The target was the type III-B CRISPR module-associated protein Cmr5 from Thermus: MRTRSQLWAQGAYERVKEAAQKGGTWAEDYQTMALKFPVLVRQAGLAQALAFVDSRGKEAHKRFLDDLAQVLGRKGGRELAEEALRAELLLYLRLTREVLQASGWFKRFAQALIEGAS

The starting design was a minibinder of 92 residues: DDEILRELFDFVESPLGREFFERYAGVERVKEVVRVLLKEFEREKEKAGGSASSLEVLERAYRKVARENPSISRAEVRLVYNQMFPYFALND

Folding the sequences together gives this model.
């Protein structure tokens, strides 16, 4: 049985690879969010980082959030954002750790697989 | 800046934003604190003369507003700073 982190890495890899295949400015926008999202969580907090990305006008940013949420076993980014808004402290801290771990895989694969990260 | 203000206020007015901010001071108070913090951001940006990043300037503004505005609580300033941070960080 693979570890949870191995499952998240596989899920992130598959999704970032698909995003890379779209190419162009769409893939660059996806990459930008993947690279920056961990620091948004660390600095602004989980709930505000999730809500920020959920409210973005760029489709690629929202797709990144949906991809991350699905790797974590949620339906999409909106559901994850609502969960974080309503979570009690212990769940909130656990979600924060899980989101940071999974988004770290997205960041690493976005750097490796998406052209344009200068 | 007008784009950042528009996006911030659109979020604050959204269903998610309203649910989040009604727990604290409400939407109109949040907007008021955003304007105060942005005004201080512009002052600190002028002082920096290009020698500091926008995120560094925002943090300086945050600290000054927190210190010098007794009518705005630390919790209110922190809440608003946390909301503004992603808009500046994403565009950095």
């Amino acid at each position: 049985m693979r570890t949870r982190s191995q499952l998240w890495a596989q899920g992130a890899y598959e999704r970032v690879k698909e995003a890379a295949q779209k190419g162009g400015t769409w893939a660059e926008d996806y990459q930008t969010m993947a690279l920056k999202f961990p620091v948004l969580v660390r600095q602004a907090g989980l709930a505000q980082a999730l809500a920020f990305v959920d409210s973005r006008g760029k489709e690629a940013h929202k797709r990144f959030l949906d991809d991350l949420a699905q790797v974590l076993g949620r339906k999409g980014g909106r559901e994850l954002a609502e969960e974080a808004l309503r979570a009690e402290l212990l769940l909130y801290l656990r979600l924060t750790r899980e989101v940071l771990q999974a988004s770290g895989w997205f960041k690493r694969f976005a750097q490796a697989l998406i052209e344009g990260a200068s | 800046d007008d784009e950042i203000l528009r996006e911030l206020f659109d979020f604050v007015e959204s269903p998610l934003g309203r649910e989040f901010f009604e727990r604290y001071a409400g939407v109109e108070r949040v907007k008021e604190v955003v304007r105060v913090l942005l005004k201080e951001f512009e002052r600190e940006k002028e002082k920096a003369g290009g020698s500091a990043s926008s995120l560094e300037v925002l943090e300086r503004a945050y600290r000054k507003v927190a210190r010098e505005n007794p009518s705005i609580s630390r919790a209110e300033v922190r809440l608003v700073y946390n909301q503004m941070f992603p808009y500046f960080a994403l565009n950095d």

The site on Cmr5 was almost entirely helical. It offered nonpolar side chains, including M33, V39, L40, F52 and L85, and the small alanines A44, A47, A49 and A51. Among them lay the polar Q43, Q48 and S55 and charged residues such as K36, D54, R56 and R86. All the structures and binding effects described here were computed, and none was measured.

Each mutant was made from the parent sequence, meaning the best design up to that point, and was compared with it. A mutation was carried forward only when its mutant became the new parent. The first parent was the starting design, which could not be placed on the target with confidence.

F11L and R23L, made together in the binder's first and second helices, were predicted to be harmful. The pair shrank an aromatic side chain and removed a positive charge. Neither parent nor mutant docked reliably, so there were no contacts to explain the result or to separate the two mutations.

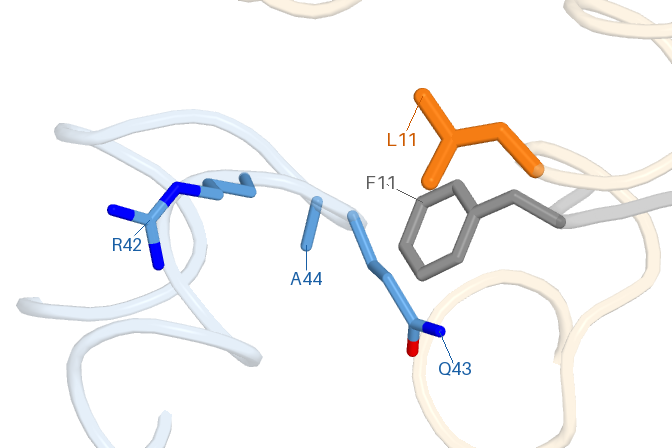
F11L near target R42, Q43 and A44, with the old binder laid onto the new pose; in the close-ups, the old side chain is gray, the new one orange and the target's residues blue. The close-ups each come from a single predicted structure, whose polar contacts are dashed; the text goes by what most predictions agree on, which may be fewer bonds.

For P86R, in the binder's fifth helix, the prediction was also harmful. Proline fits poorly in most helical positions, but exchanging it for a long, positively charged side chain left the binding mode just as uncertain.

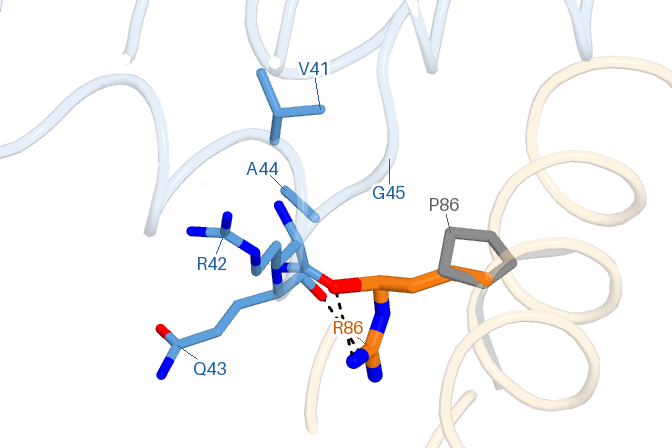
P86R near target V41, R42, Q43 and A44, with the old binder laid onto the new pose.

L16P, near the start of the second helix, was predicted to be harmful. It replaced a hydrophobic side chain with a ring that constrains the backbone, though without a dependable pose I could not tell which change mattered.

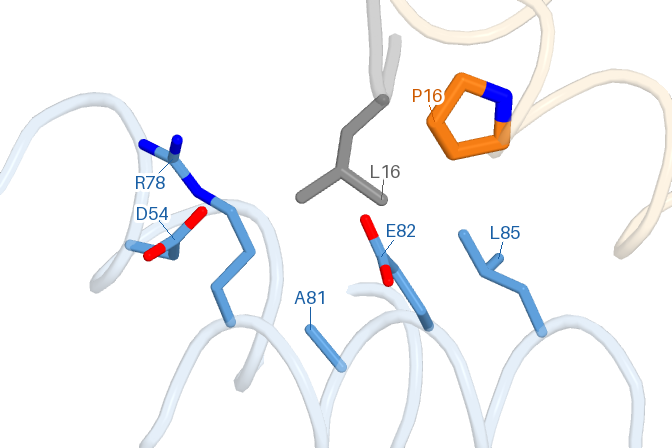
L16P with target D54, R78, A81, E82 and L85.

Tyrosine at the same position, L16Y, came out as harmful in the prediction too. The larger ring and its hydroxyl did nothing to settle the binder on the target.

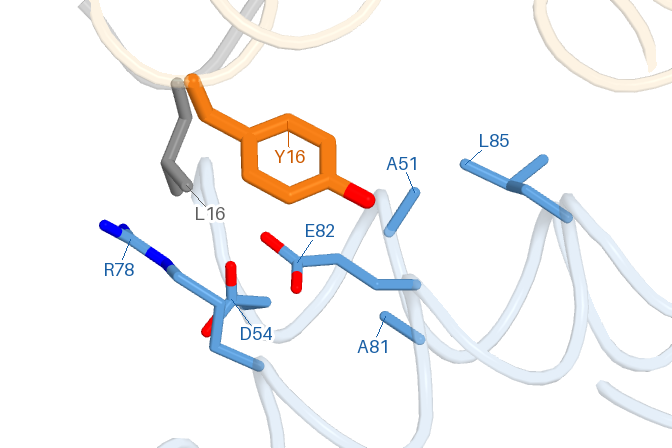
L16Y near target A51, D54, R78 and L85, with the old binder laid onto the new pose.

L90S, near the end of the fifth helix, was predicted to be harmful. A small polar residue offers less surface to bury than leucine, but the placement remained too uncertain to identify a lost contact.

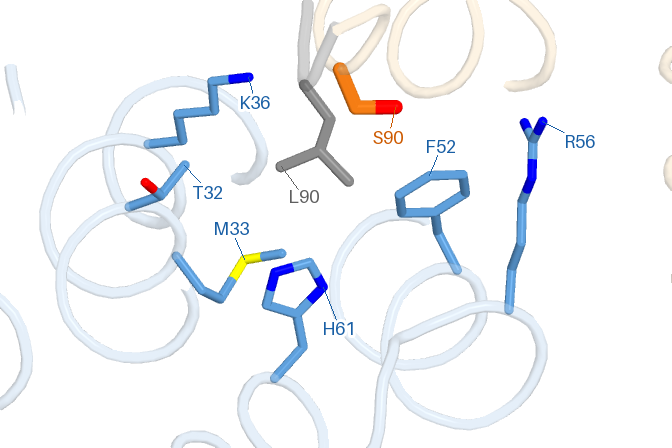
L90S with target M33, K36, F52, R56 and H61.

Removing a side chain altogether, in L16G, was computed to be harmful. Again no trustworthy complex emerged. With proline, tyrosine and glycine all faring worse, position 16 seemed to need something close to leucine's size and shape.

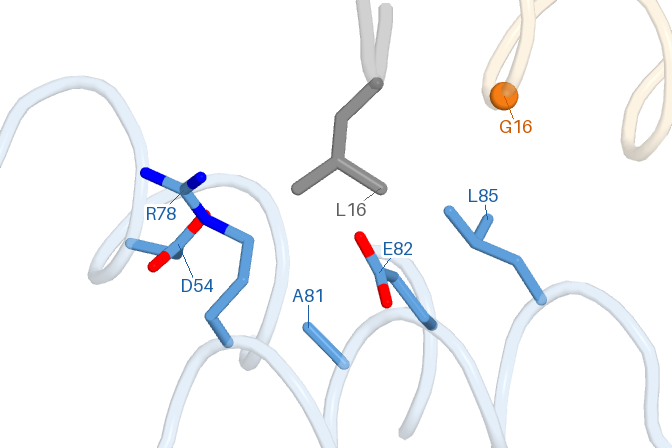
L16G with target D54, R78, A81, E82 and L85.

P86E was predicted to be harmful, and its position on the target was still unresolved. Since both charges had now fared worse than proline, I inferred that position 86 disliked charged side chains in general.

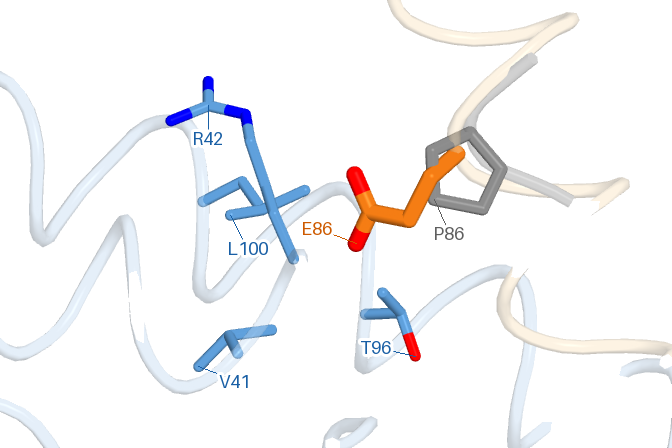
P86E near target V41, R42, T96 and L100, with the old binder laid onto the new pose.

The double mutant I72V and P86W was predicted to be helpful, and it became the parent sequence. The binder now took up a defined position, with W86 lying against target K36, V39, L40 and F52. That largely hydrophobic patch would suit an indole ring better than an arginine or a glutamate. V72, in a loop, had no consistent contact with the target. The tryptophan was therefore the likelier cause, although the two mutations were not tested apart and both were carried forward.

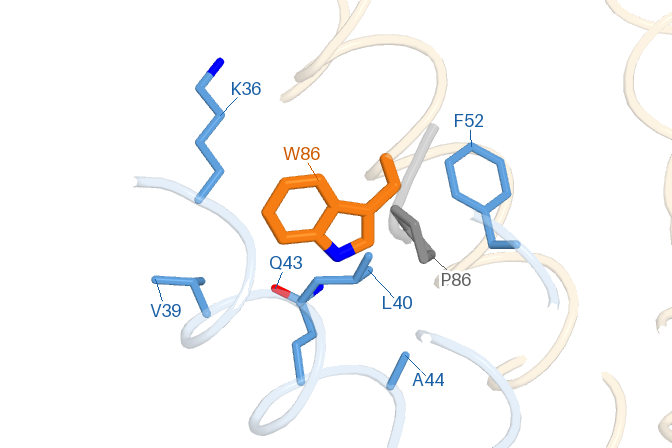
P86W with target K36, V39, L40 and F52.

Combining F11Y with N82V was predicted to be harmful. In the parent, F11 rested on target A51, F52, S55 and R56, while N82, in the fifth helix, touched target A44 and hydrogen-bonded to Q48. The mutant could no longer be docked with confidence. A hydroxyl added to a tightly packed ring can be hard to accommodate, and valine both lacks asparagine's amide and favors helices only weakly, so either mutation could have been responsible.

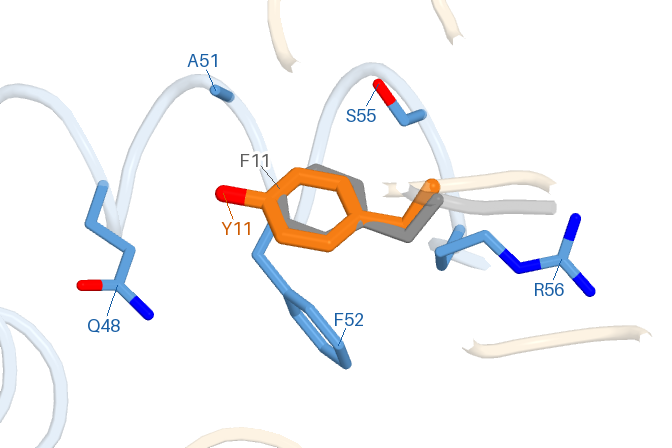
F11Y with target Q48, A51, F52, S55 and R56.

Q83A, in the fifth helix, was predicted to be helpful and gave the next parent sequence. The glutamine had pressed against target Q48, whereas the alanine only grazed Q48 and F52. Elsewhere, binder D10 came into contact with target R56, and N82 lost its hydrogen bond to Q48. The contacts alone did not account for the gain. Perhaps the shorter side chain relieved crowding around Q48, or alanine's strong preference for helices steadied this segment.

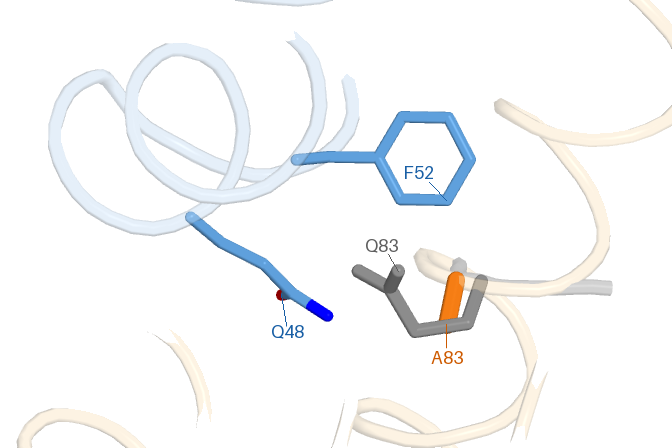
Q83A with target Q48 and F52.

The charge reversal R23E was predicted to be very harmful. Binder R23 had donated a hydrogen bond to the backbone of target L85, and with glutamate there the model lost its defined binding mode. Arginine can reach a backbone carbonyl and donate to it, which a carboxylate cannot do. That would also fit the earlier result with leucine at this position, though that mutant carried a second change.

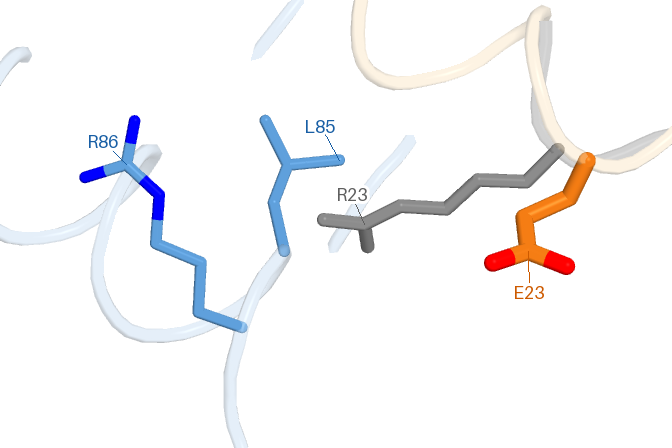
R23E with target L85 and R86.

For L16V, too, the prediction was strongly harmful. In this parent, L16 nestled among target A51, D54, R78 and L85, and the valine mutant had no reliable pose. Valine is still hydrophobic, but it is shorter and branches next to the backbone. Taken with the proline, tyrosine and glycine results, this suggested a requirement for leucine's particular reach and shape.

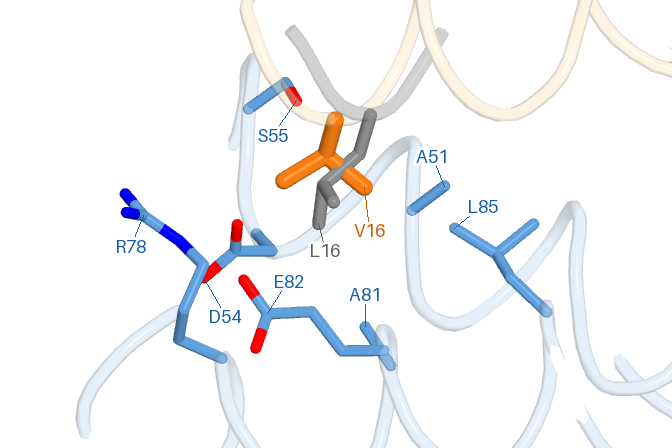
L16V with target A51, D54, R78 and L85.

N82S was predicted to be harmless, with no clear gain, so the parent sequence stayed as it was. Serine touched target A44 just as asparagine had. The binder's own R78 gained a hydrogen bond to the backbone of target Q43, while binder D10 slipped off target R56. The amide at position 82 appeared dispensable in this parent, where its bond to Q48 had already gone.

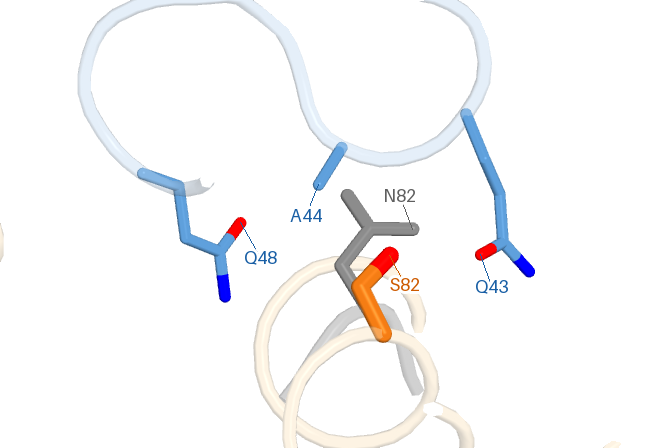
N82S with target Q43, A44 and Q48.

W86L was predicted to be very helpful, and this mutant took over as the parent sequence. Tryptophan had been lying on target V39, L40 and F52. Leucine gave up V39, kept L40 and F52, and reached A44, Q48 and A49. My reading was that the patch wanted a hydrophobic residue but had limited room, so a compact aliphatic side chain could settle in where the broad, rigid indole fitted less well.

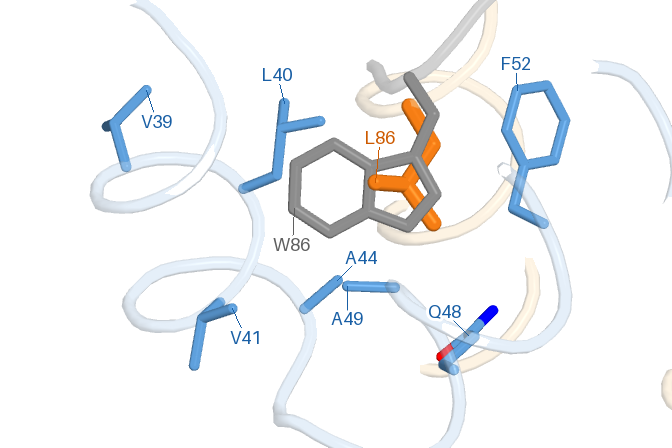
W86L with target V39, L40, A44, Q48, A49 and F52.

Together, D10N and F20I were predicted to be harmful. Binder D10, in the first helix, had packed against target R56 and formed a salt bridge with it; asparagine instead hydrogen-bonded to the backbone of S55. In the second helix, F20 had covered target A47, Q48 and L85, and isoleucine no longer reached A47. The effects spread: binder F11 lost Q48 and R56, and binder S14 lost its hydrogen bond to S55, although L90 picked up target L40 and R56. The interface seemed to have shifted, but this mutant could not show which mutation had moved it.

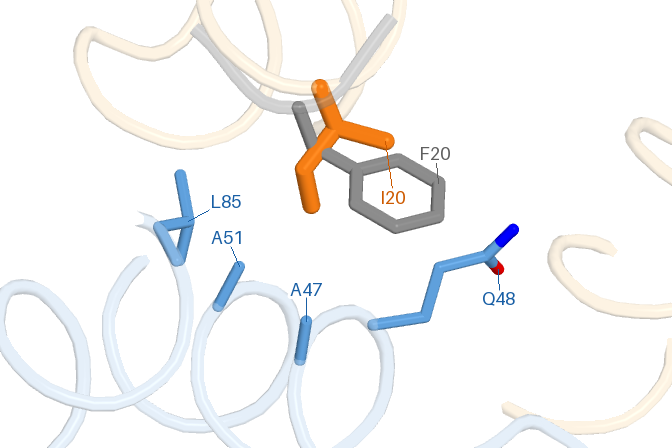
F20I with target A47, Q48, A51 and L85.

L86V made no real difference and was predicted to be harmless, so leucine was retained. Valine held on to target L40 and F52 but lost A44, Q48 and A49, while binder L90 gained a contact with L40. Leucine's extra contacts were therefore unlikely to be the whole reason it had beaten tryptophan. What leucine and valine shared was a modest aliphatic side chain against L40 and F52.

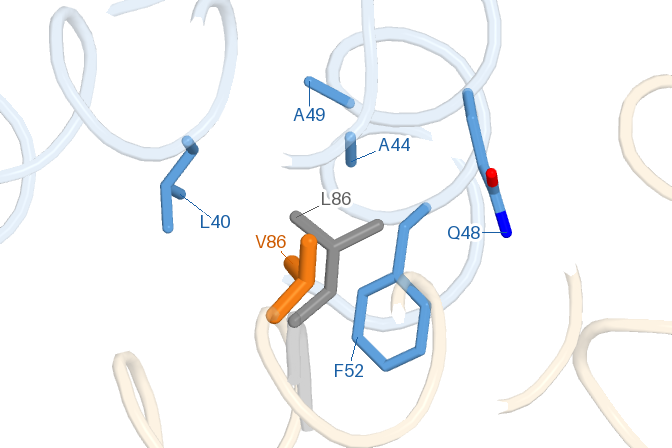
L86V with target L40, A44, Q48, A49 and F52.

D10K was also predicted to be harmless, and the parent sequence was unchanged. Lysine still lay against target R56, but the salt bridge had given way to neighboring positive charges. The ion pair evidently contributed little, perhaps because water screened it. In hindsight this made F20I the stronger suspect in the D10N and F20I mutant, without proving the case.

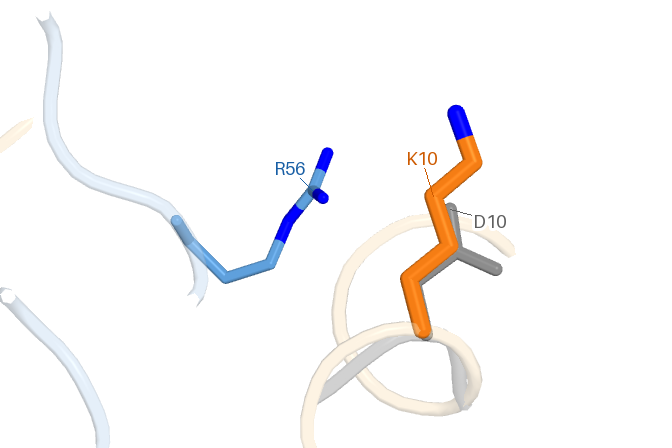
D10K with target R56.

The pair S14P and L16F was predicted to be severely harmful. Binder S14, in the loop between the first two helices, had hydrogen-bonded to target S55, and L16 had sat among target A51, D54, R78 and L85. The mutant could not be placed with any confidence. Proline has no hydroxyl for that bond, and phenylalanine may have been too bulky for leucine's place, as tyrosine may have been. Either could have caused the loss.

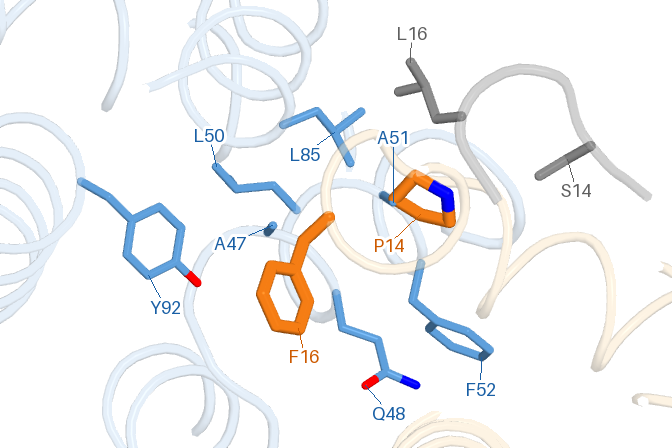
L16F and S14P near target Q48, A51, F52 and L85, with the mutant laid onto the earlier design's pose.

F11M with N82L gave a prediction that was very harmful, although the binder stayed docked. F11 had contacted target Q48, A51, F52 and R56, while methionine kept only F52 and R56. The hydrogen bond from binder S14 to target S55 also disappeared. L82 touched target A44 as asparagine had. The visible losses pointed to the missing aromatic ring, but a penalty for the bulkier hydrophobic residue at position 82 could not be excluded.

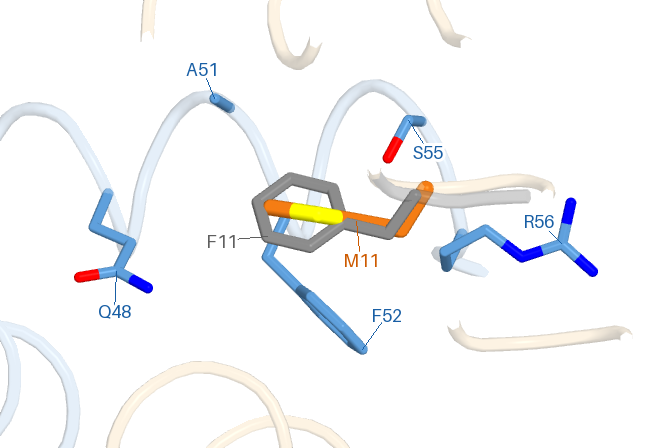
F11M with target Q48, A51, F52, S55 and R56.

The best design overall was the W86L mutant, which differed from the start by I72V, Q83A and P86L. It was predicted to be far better than the starting design, and its interface was modelled with confidence.

Its sequence was: DDEILRELFDFVESPLGREFFERYAGVERVKEVVRVLLKEFEREKEKAGGSASSLEVLERAYRKVARENPSVSRAEVRLVYNAMFLYFALND

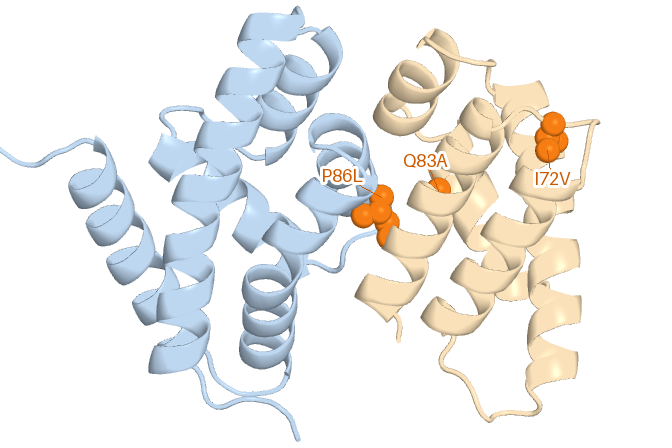
The whole final complex, with the target pale blue, the binder pale orange and the side chains that differ from the start shown as orange spheres.

For this target, the predictions favored a hydrophobic face built from the binder's first, second and fifth helices. Position 86 did best with a compact aliphatic residue, leucine or valine, against target L40 and F52; tryptophan was less suitable, and charges fared poorly. Next to it, binder F85 covered target L40 and Q43, and L90 met M33 and F52. Alanine was preferred to glutamine at position 83, and position 82 accepted a small polar side chain, either asparagine or serine.

On the other side of the interface, the predictions favored leucine at position 16, against target A51 and L85, and arginine at position 23 to bond with the L85 backbone, despite the like charge of target R86 nearby. Phenylalanines at 11 and 20 and serine at 14 also looked worth keeping, though each was changed only in double mutants. Binder E7 and E19 formed salt bridges with target R56 and R86 but went untested, and the bridge from D10 appeared optional. The changes to avoid were resizing L16, putting an acid at 23, placing a charge at 86 and trading L90 for a small polar residue.